# Substitutions in an antibody against a thermophilic metalloenzyme

One glutamate on a strand of the target lay where both chains of the starting antibody met, with acidic residues to one side and a hydrophobic patch to the other. The target was a Bacillota protein, possibly a single domain, classed among thermophilic glucose-6-phosphate isomerase and related metalloenzymes. All structures and binding effects were computed rather than measured.

Target: MIKKKSDLFIEDGNLRNGKGNVKREHIIKGDEFKGKGKLFAKITIPKGNSIGMHDHTEDFEVYYILRGTGQVLDNGDLIQVNEGDVIYTADGNEHYIENIGNEDLELIALVLYE

Starting antibody Fv: VH: QVQLQESGPGLVKPSETLSLTCTVSGFSVTKKMLHWVRQAPGKGLEWLGVIKRGGITYYNTPFTSRLTISVDTSKNQFSLKLSSVTAADTAVYYCARRDSNGRMHWGQGTLVTVSS VL: EIVLTQSPDFQSVTPKEKVTITCRASQSVFFLVHWYQQKPDQSPKLLIKHANELMSGIPSRFSGSGSGTDFTLTINSLEAEDAATYYCQQYFNNIRTFGQGTKLEIK

Modelled complex:
Amino acid sequence: MIKKKSDLFIEDGNLRNGKGNVKREHIIKGDEFKGKGKLFAKITIPKGNSIGMHDHTEDFEVYYILRGTGQVLDNGDLIQVNEGDVIYTADGNEHYIENIGNEDLELIALVLYE
Amino acid sequence: QVQLQESGPGLVKPSETLSLTCTVSGFSVTKKMLHWVRQAPGKGLEWLGVIKRGGITYYNTPFTSRLTISVDTSKNQFSLKLSSVTAADTAVYYCARRDSNGRMHWGQGTLVTVSS
Amino acid sequence: EIVLTQSPDFQSVTPKEKVTITCRASQSVFFLVHWYQQKPDQSPKLLIKHANELMSGIPSRFSGSGSGTDFTLTINSLEAEDAATYYCQQYFNNIRTFGQGTKLEIK
């Protein structure tokens, strides 16, 4: 199966009670995960917007930064992230990411079940 | 259903080490993090520390030199050791776990008195 | 160490009144503040996480607000069952601290 970019399922909205809206372009969704995960998407976070603080207890999440500059609260640690950086959150830890740069913050997000 | 039960000696002499265990049912100690909190009689809550999945620990600043939190996977237990105790360490000690919704599951608490 | 100072330490209140409890942090903790309720001889109960997120099963008369250093717990139309001690907690930098507590009693 091949999905063209124009046919991808796109959601735009507030995520995890964060600041403003973010866009999620779903790479796979639903039954395509075969029960192994719940998110694989390119996420675009406009200037000043964020994904709100949330935890991962029975799953884990990876953000892979494609472009832009983010600020991460990683279970209480405040860390700047840039292109190529990876944020891994599991084991009941929480994370928050905000775009602190002047361009869109783009990342790949992956959530898999344990 | 998750259950947590603290156990240990009710009386500890000054300068000795306070040692407690938290016995867990309903989840694996290797998959969750566990907090220790205490409350001196008639006083407020005091967070002691946490052990996270993978064994990483964080301790409240006043306790960093005296506190050890660990896990025994074979017994499905967490433990707390507080060295060099004084009367100020007299408190009810709780173990607590946070679920995926952020809700805390507390043990019943166990009173430890530090007295000669 | 991040110190949380609550106000008031104690308040005697009439049912149906609005109650406000404040919590001030010695430095910014962003929105990483939780509110707990503890009734006599009971373990603490989480009411609100991340400053303003009401936990499921908690009555809607409870609400939280604030960010940075100043946080507020509000009980709209107090019920008799709300007599308890209330604690704020922060966990910025992976170290948690509690405020000293606010005891509410029913007149």

Numbering ran sequentially along each chain. Each mutant was made from and compared with the working design, the best so far.

## Light-chain F30R and H50N

Phe30 in CDR-L1 rested on target Leu73 and Leu78, while His50 in CDR-L2 touched target Met53 and hydrogen-bonded to that glutamate, Glu94. The double mutant was predicted to bind more weakly and was set aside. It could not be placed reliably on the target. Trading rings for polar groups probably cost hydrophobic contact, but neither substitution could be blamed alone.

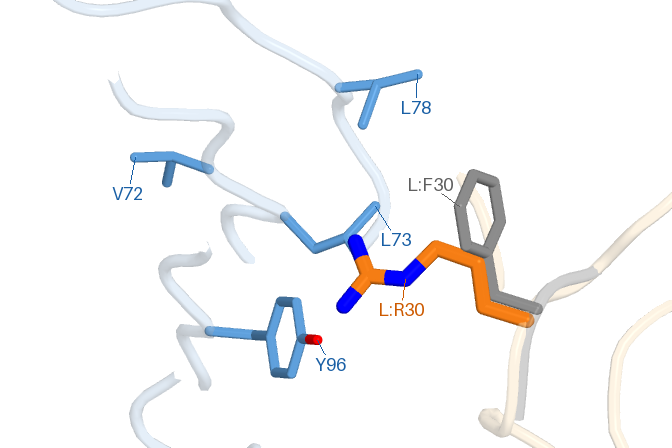
Light-chain F30R is overlaid on the earlier pose, with the old side chain gray, the new one orange and target Val72, Leu73, Leu78 and Tyr96 blue. Here and below, any dashes link polar atoms that lie close in one sampled model; the text counts only contacts that most of the models share.

## Light-chain H50K

Lysine replaced the histidine between target Met53 and Glu94. The modelled interface deteriorated sharply, leaving no dependable pose, and His50 stayed. Although lysine could in principle pair with glutamate, its flexible chain probably covered the methionine less well than a ring.

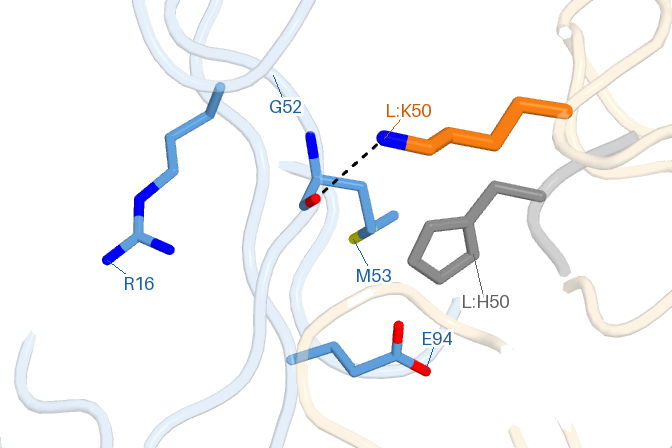
Light-chain H50K is shown with target Arg16, Gly52, Met53 and Glu94.

## Light-chain F31W and N93Y

Phe31 in CDR-L1 nestled among target Met53, Leu73 and Tyr96, and Asn93 in CDR-L3 bonded backbone to backbone with target Gly76. With both side chains enlarged, the mutant was predicted to bind far more weakly and was dropped. Its placement was uncertain. Crowding at position 31 or a reshaped CDR-L3 could each have been responsible.

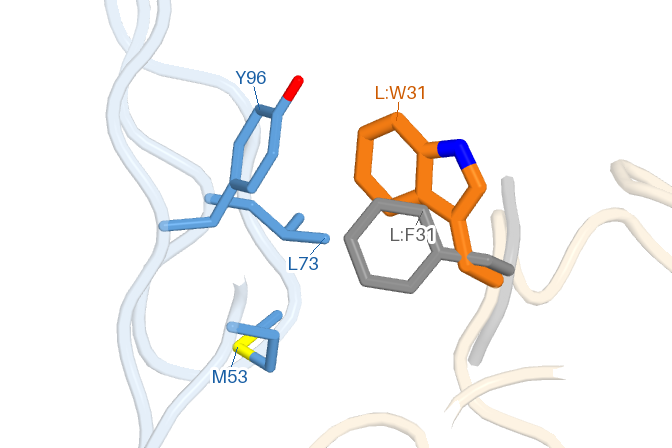
Light-chain F31W appears beside target Met53, Leu73 and Tyr96.

## Light-chain N93S

Here Asn93, the backbone partner of target Gly76, was changed alone, to serine. Much weaker binding was predicted, with no trustworthy complex, so asparagine remained. Serine has the same backbone groups, and the contact alone did not explain the loss. The asparagine side chain may have helped shape the loop.

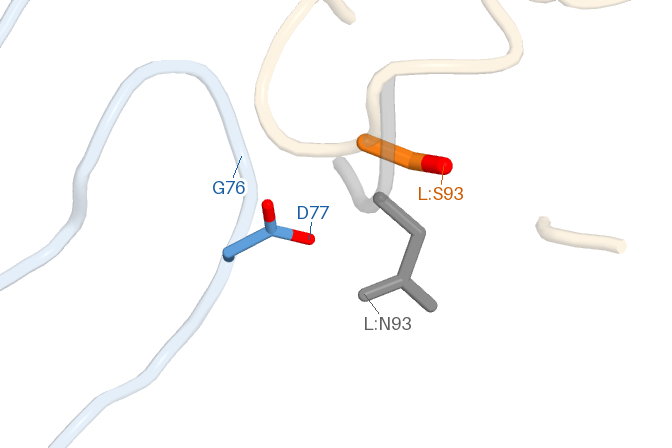
Light-chain N93S is overlaid on the earlier pose near target Gly76 and Asp77.

## Heavy-chain K32E and M33H

In CDR-H1, Lys32 formed a salt bridge with target Glu58, and Met33 only grazed target Asp91 and Gly92. With glutamate and histidine in their places, the modelled interface improved, and this mutant became the working design.

Glu32 found no lasting partner, but His33 lay against Gly92 and hydrogen-bonded to the backbone of Asp91 and Gly92. Heavy-chain Arg53 gained a bond to the backbone of target Thr57, while light-chain Asn94 lost its bond to target Asn75. A polar ring plausibly suited exposed backbone better than methionine did, although the substitutions were never tested separately.

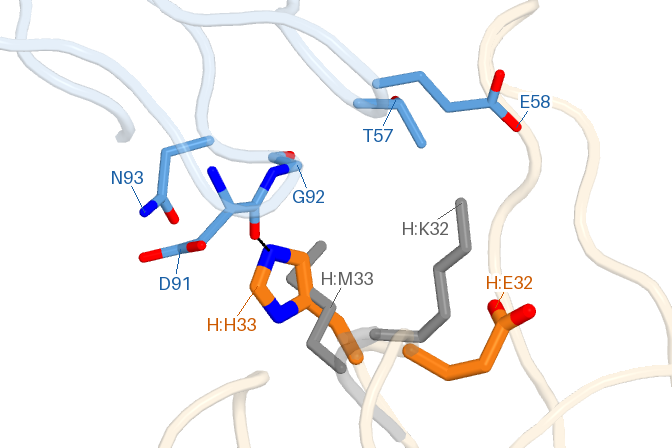
Heavy-chain K32E and M33H are shown with target Thr57, Glu58, Asp91, Gly92 and Asn93.

## Light-chain Y91F

Tyr91 in CDR-L3 leaned on target Glu94 and hydrogen-bonded to it. Phenylalanine removed just the hydroxyl. This mutant was predicted to bind far more weakly, gave no reliable pose and was discarded. The hydroxyl probably mattered because covering a carboxylate without supplying a hydrogen-bond donor is costly.

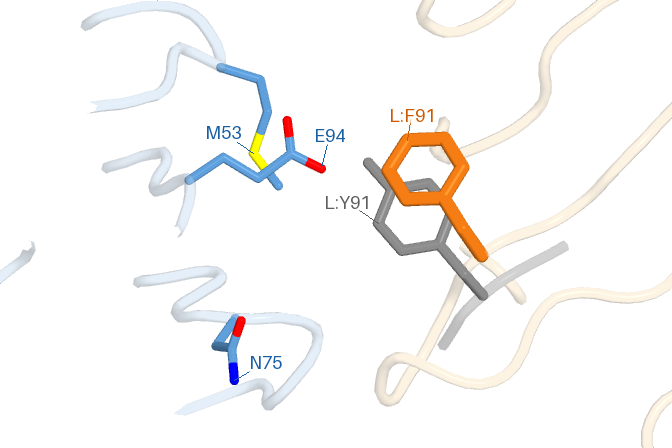
Light-chain Y91F appears with target Met53, Asn75 and Glu94.

## Heavy-chain R53N

Arg53 in CDR-H2 formed salt bridges with target Asp91 and Glu114 and bonded to the backbone of target Thr57. On substitution with asparagine, the modelled interface deteriorated greatly, so arginine was kept. Asn53 retained only the packing against Asp91, and neighbouring Lys52 lost its bond to target Asn93. The short, neutral amide apparently lacked the reach and charge for this acidic region.

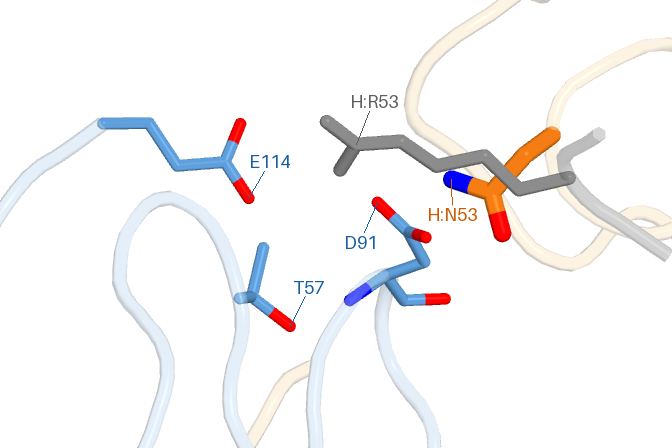
Heavy-chain R53N is drawn with target Thr57, Asp91 and Glu114.

## Light-chain N94P

Proline replaced Asn94 of CDR-L3, which hydrogen-bonded to target Asp77. Predicted binding fell steeply, and the mutant was set aside without a credible pose. Proline lacks a polar side chain and restricts the backbone, either of which could have unsettled the loop.

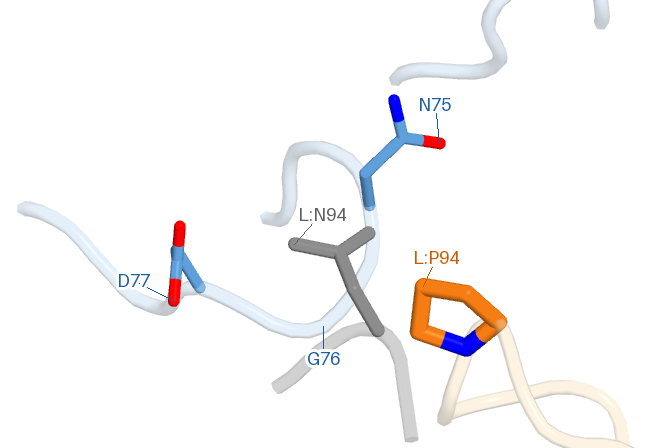
Light-chain N94P is shown near target Asn75, Gly76 and Asp77.

## Heavy-chain D99E

Asp99 in CDR-H3, which merely brushed target Asp55, was lengthened by one methylene. The mutant was predicted to bind more tightly and was carried forward. Glu99 still made only marginal contact with Asp55, and light-chain Asn94 lost its bond to target Asp77, so the contacts did not explain the gain.

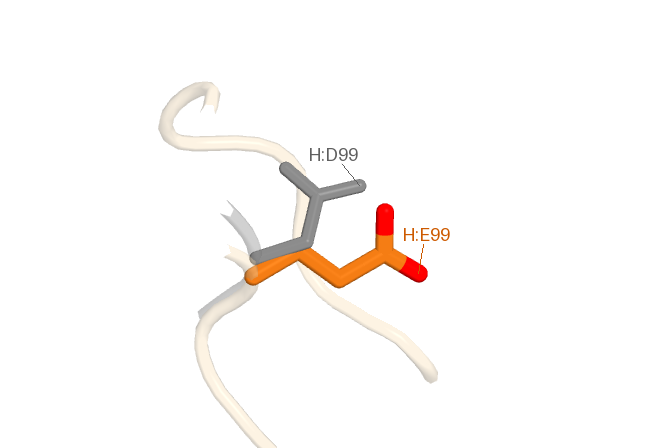
Heavy-chain D99E is shown with no target residue near enough to draw.

## Light-chain H50D

In the working design, His50 now simply rested on target Met53. Aspartate there made the modelled interface deteriorate severely and was rejected. No clear pose emerged, but a short carboxylate would probably cover methionine poorly and repel nearby target Glu94.

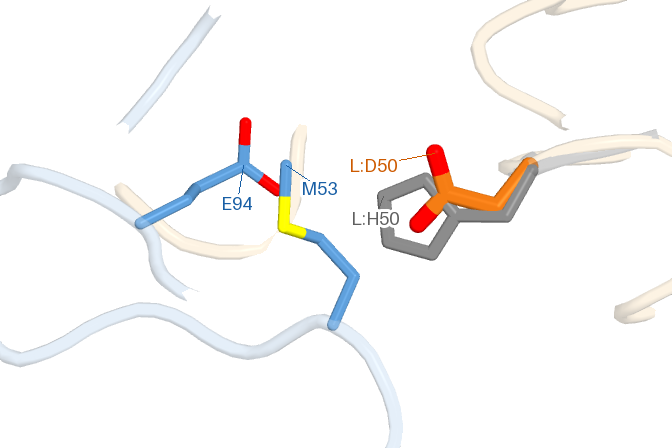
Light-chain H50D is overlaid on the earlier pose beside target Met53 and Glu94.

## Light-chain N93P

Asn93, still paired with the backbone of target Gly76, became proline. The prediction was for far weaker binding, with no settled arrangement, and asparagine stayed. Proline has no backbone NH to donate, though the similar result with serine suggested a broader dependence on loop shape.

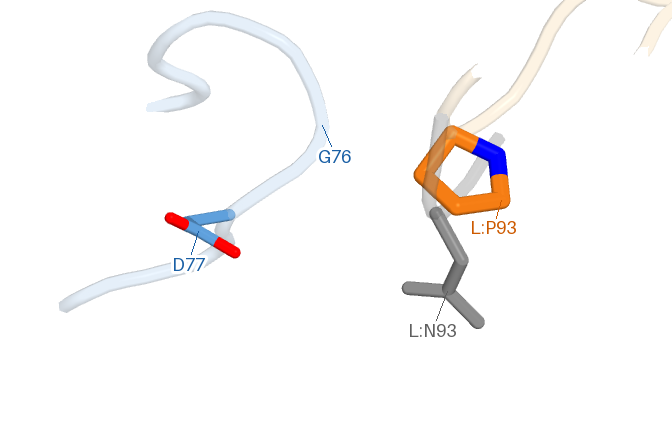
Light-chain N93P appears next to target Gly76 and Asp77.

## Heavy-chain K52E

This substitution reversed the charge of Lys52 in CDR-H2, which hydrogen-bonded to target Asn93. The modelled interface deteriorated markedly, and lysine was retained. Glu52 only skimmed target Asn75, and heavy-chain Arg98 lost its salt bridge with target Glu94. Replacing a donor with an acid likely suited this acidic surface badly.

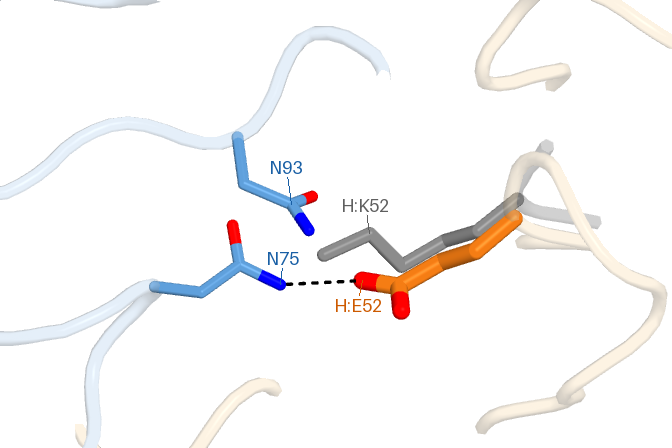
Heavy-chain K52E is drawn with target Asn75 and Asn93.

## Light-chain F92P

Phe92 in CDR-L3 lay against target Gly76. Its proline mutant was predicted to bind much more weakly and was dropped. Pro92 formed a backbone hydrogen bond with Gly76, but light-chain Asn93 lost its own, and light-chain Tyr91 lost its bond to target Glu94. The loop seemed to have shifted at the neighbours' expense.

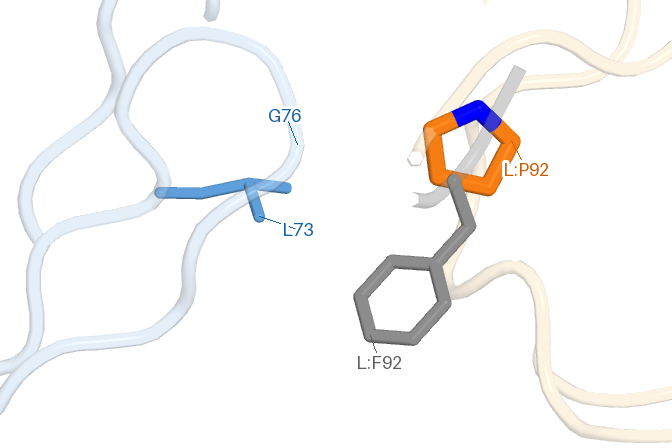
Light-chain F92P is shown with target Leu73 and Gly76.

## Heavy-chain S100H and light-chain F31L

Ser100 in CDR-H3 touched target Thr57, and light-chain Phe31 contacted target Met53, Leu73 and Tyr96. With histidine and leucine installed, the modelled interface deteriorated sharply, and neither was kept. The pose was unreliable. Crowding at Thr57 and poorer filling of the hydrophobic patch were both possible causes.

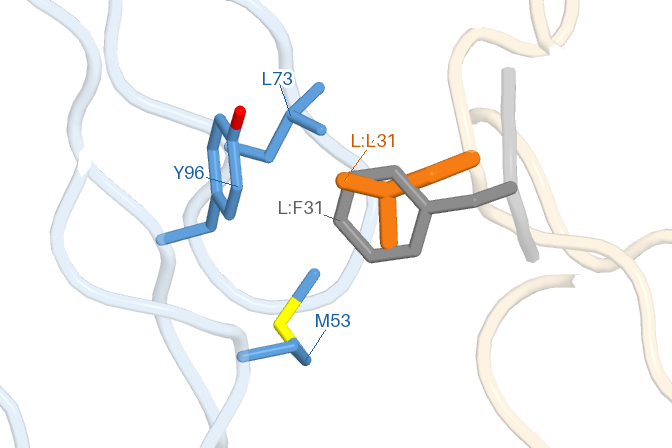
Light-chain F31L appears among target Met53, Leu73 and Tyr96.

## Heavy-chain K52Q

Neutral glutamine replaced Lys52, the partner of target Asn93. Binding was predicted to be far weaker, leaving the working design unchanged. Gln52 scarcely reached target Asn75. Light-chain Phe92 gained contact with target Leu78, but heavy-chain Arg98 lost its salt bridge to target Asp55, and light-chain Tyr91 its packing against target Glu94. Together with K52E, this suggested that the position needed lysine's positive charge or reach.

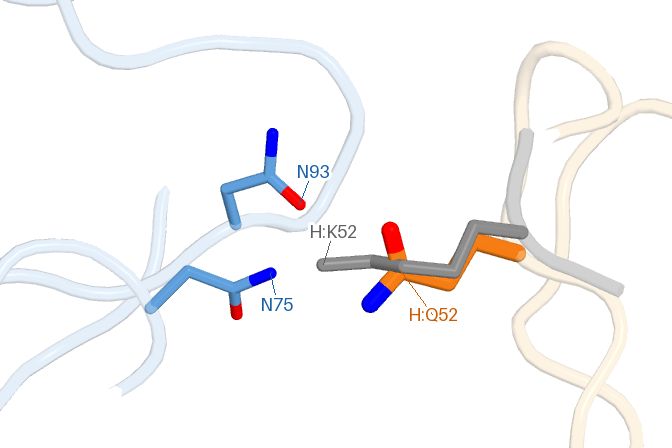
Heavy-chain K52Q is shown beside target Asn75 and Asn93.

## Light-chain F30R and L32M

In CDR-L1, Phe30 now rested on target Leu78, while Leu32 lightly touched target Met53 and Gly76. The double mutant was predicted to bind much more weakly and was discarded, its placement unresolved. Both mutants carrying F30R fared poorly, consistent with a charge being unwelcome on the leucines, but neither isolated it.

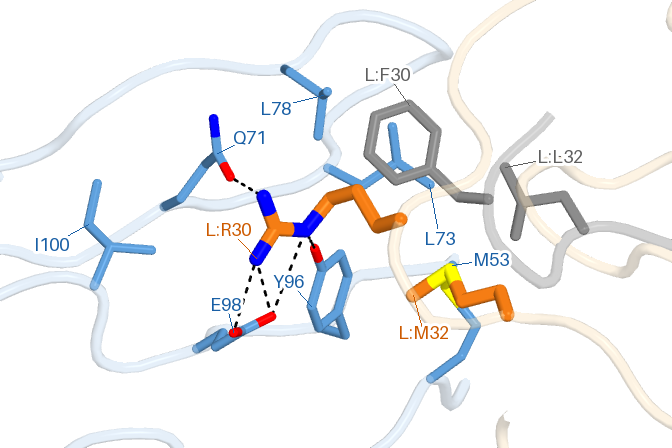
Light-chain F30R and L32M are drawn with target residues including Met53, Leu73, Leu78 and Tyr96.

## Light-chain H50W

Tryptophan replaced the histidine lying on target Met53. The modelled interface improved greatly, and the mutant became the working design. Trp50 kept the methionine contact. In CDR-L3, Phe92 gained contact with target Leu78, and Asn94 settled against target Gly76 and bonded to its backbone. Given the results with lysine and aspartate, a broad, uncharged ring probably suited methionine best, and it may also have helped seat CDR-L3.

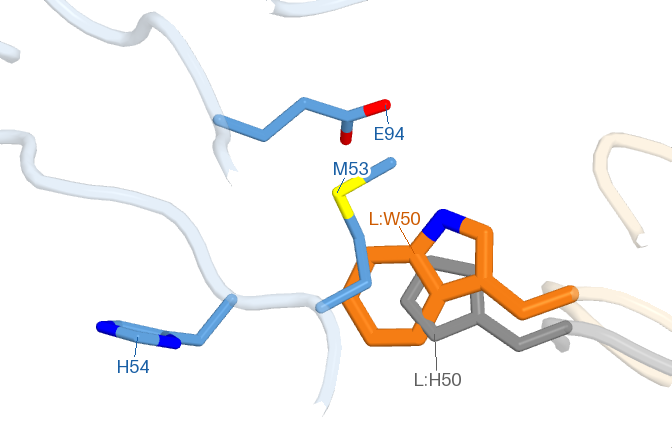
Light-chain H50W appears with target Met53, His54 and Glu94.

## Light-chain L32V

Leu32, by now snug against target Leu73 and Gly76, was shortened to valine. The mutant was predicted to bind more weakly, so leucine stayed. Val32 only grazed target Met53 and Leu73. Heavy-chain Lys52 gained a bond to target Asn75, and light-chain Phe30 reached target Leu73 and Tyr96. However, light-chain Phe31 lost Leu73, and light-chain Asn93 and Asn94 lost their bonds to Gly76. Valine was probably too short to preserve the fit.

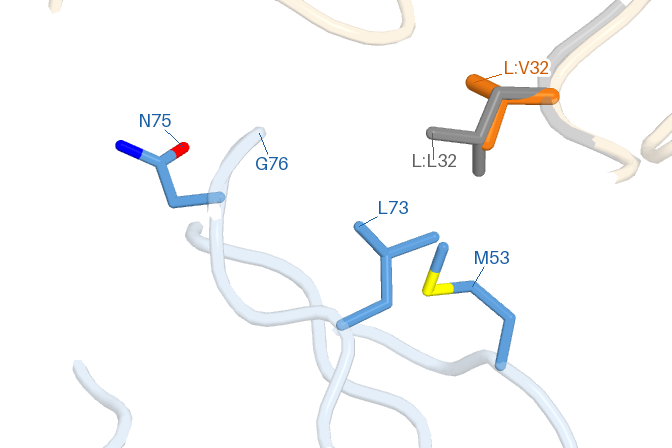
Light-chain L32V is shown with target Met53, Leu73, Asn75 and Gly76.

## The final design

The best design carried heavy-chain K32E, M33H and D99E with light-chain H50W. Its interface was modelled with confidence, and it was predicted to bind far more tightly than the start.

Final Fv: VH: QVQLQESGPGLVKPSETLSLTCTVSGFSVTKEHLHWVRQAPGKGLEWLGVIKRGGITYYNTPFTSRLTISVDTSKNQFSLKLSSVTAADTAVYYCARRESNGRMHWGQGTLVTVSS VL: EIVLTQSPDFQSVTPKEKVTITCRASQSVFFLVHWYQQKPDQSPKLLIKWANELMSGIPSRFSGSGSGTDFTLTINSLEAEDAATYYCQQYFNNIRTFGQGTKLEIK

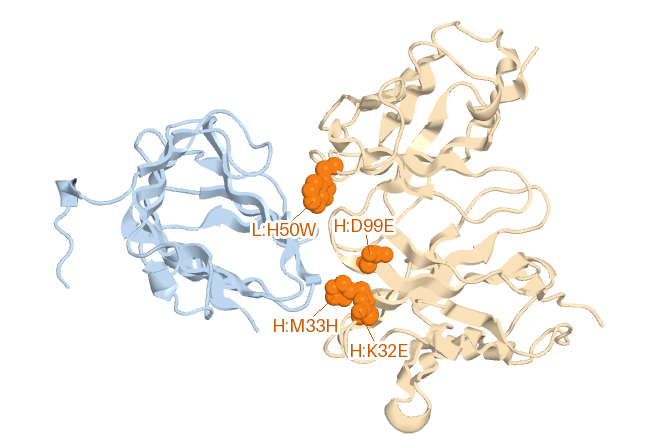
The whole final complex shows the target in pale blue, the antibody in pale orange and the substituted side chains as orange spheres.

## What the target wanted from a binder

Over the hydrophobic patch of target Met53, Leu73, Leu78 and Tyr96, the predictions favored large nonpolar light-chain residues, most clearly Trp50, along with Leu32 and Phe92. Support for light-chain Phe30 and Phe31 came only from double mutants.

Across the acidic region, they favored long, positive heavy-chain side chains: Lys52 at target Asn93 and Arg53 at target Asp91 and Glu114. Heavy-chain Arg98 bridged target Asp55 and Glu94 but was never varied. Heavy-chain Glu32 and His33 were preferred as a pair, and Glu99 for no evident reason.

In CDR-L3, the predictions favored the Tyr91 hydroxyl at target Glu94, and Asn93 and Asn94 along target Gly76 and Asp77. They argued against proline at light-chain positions 92 to 94, a charge at light-chain 50, a shorter side chain at light-chain 32, and loss of the positive residues at heavy-chain 52 and 53.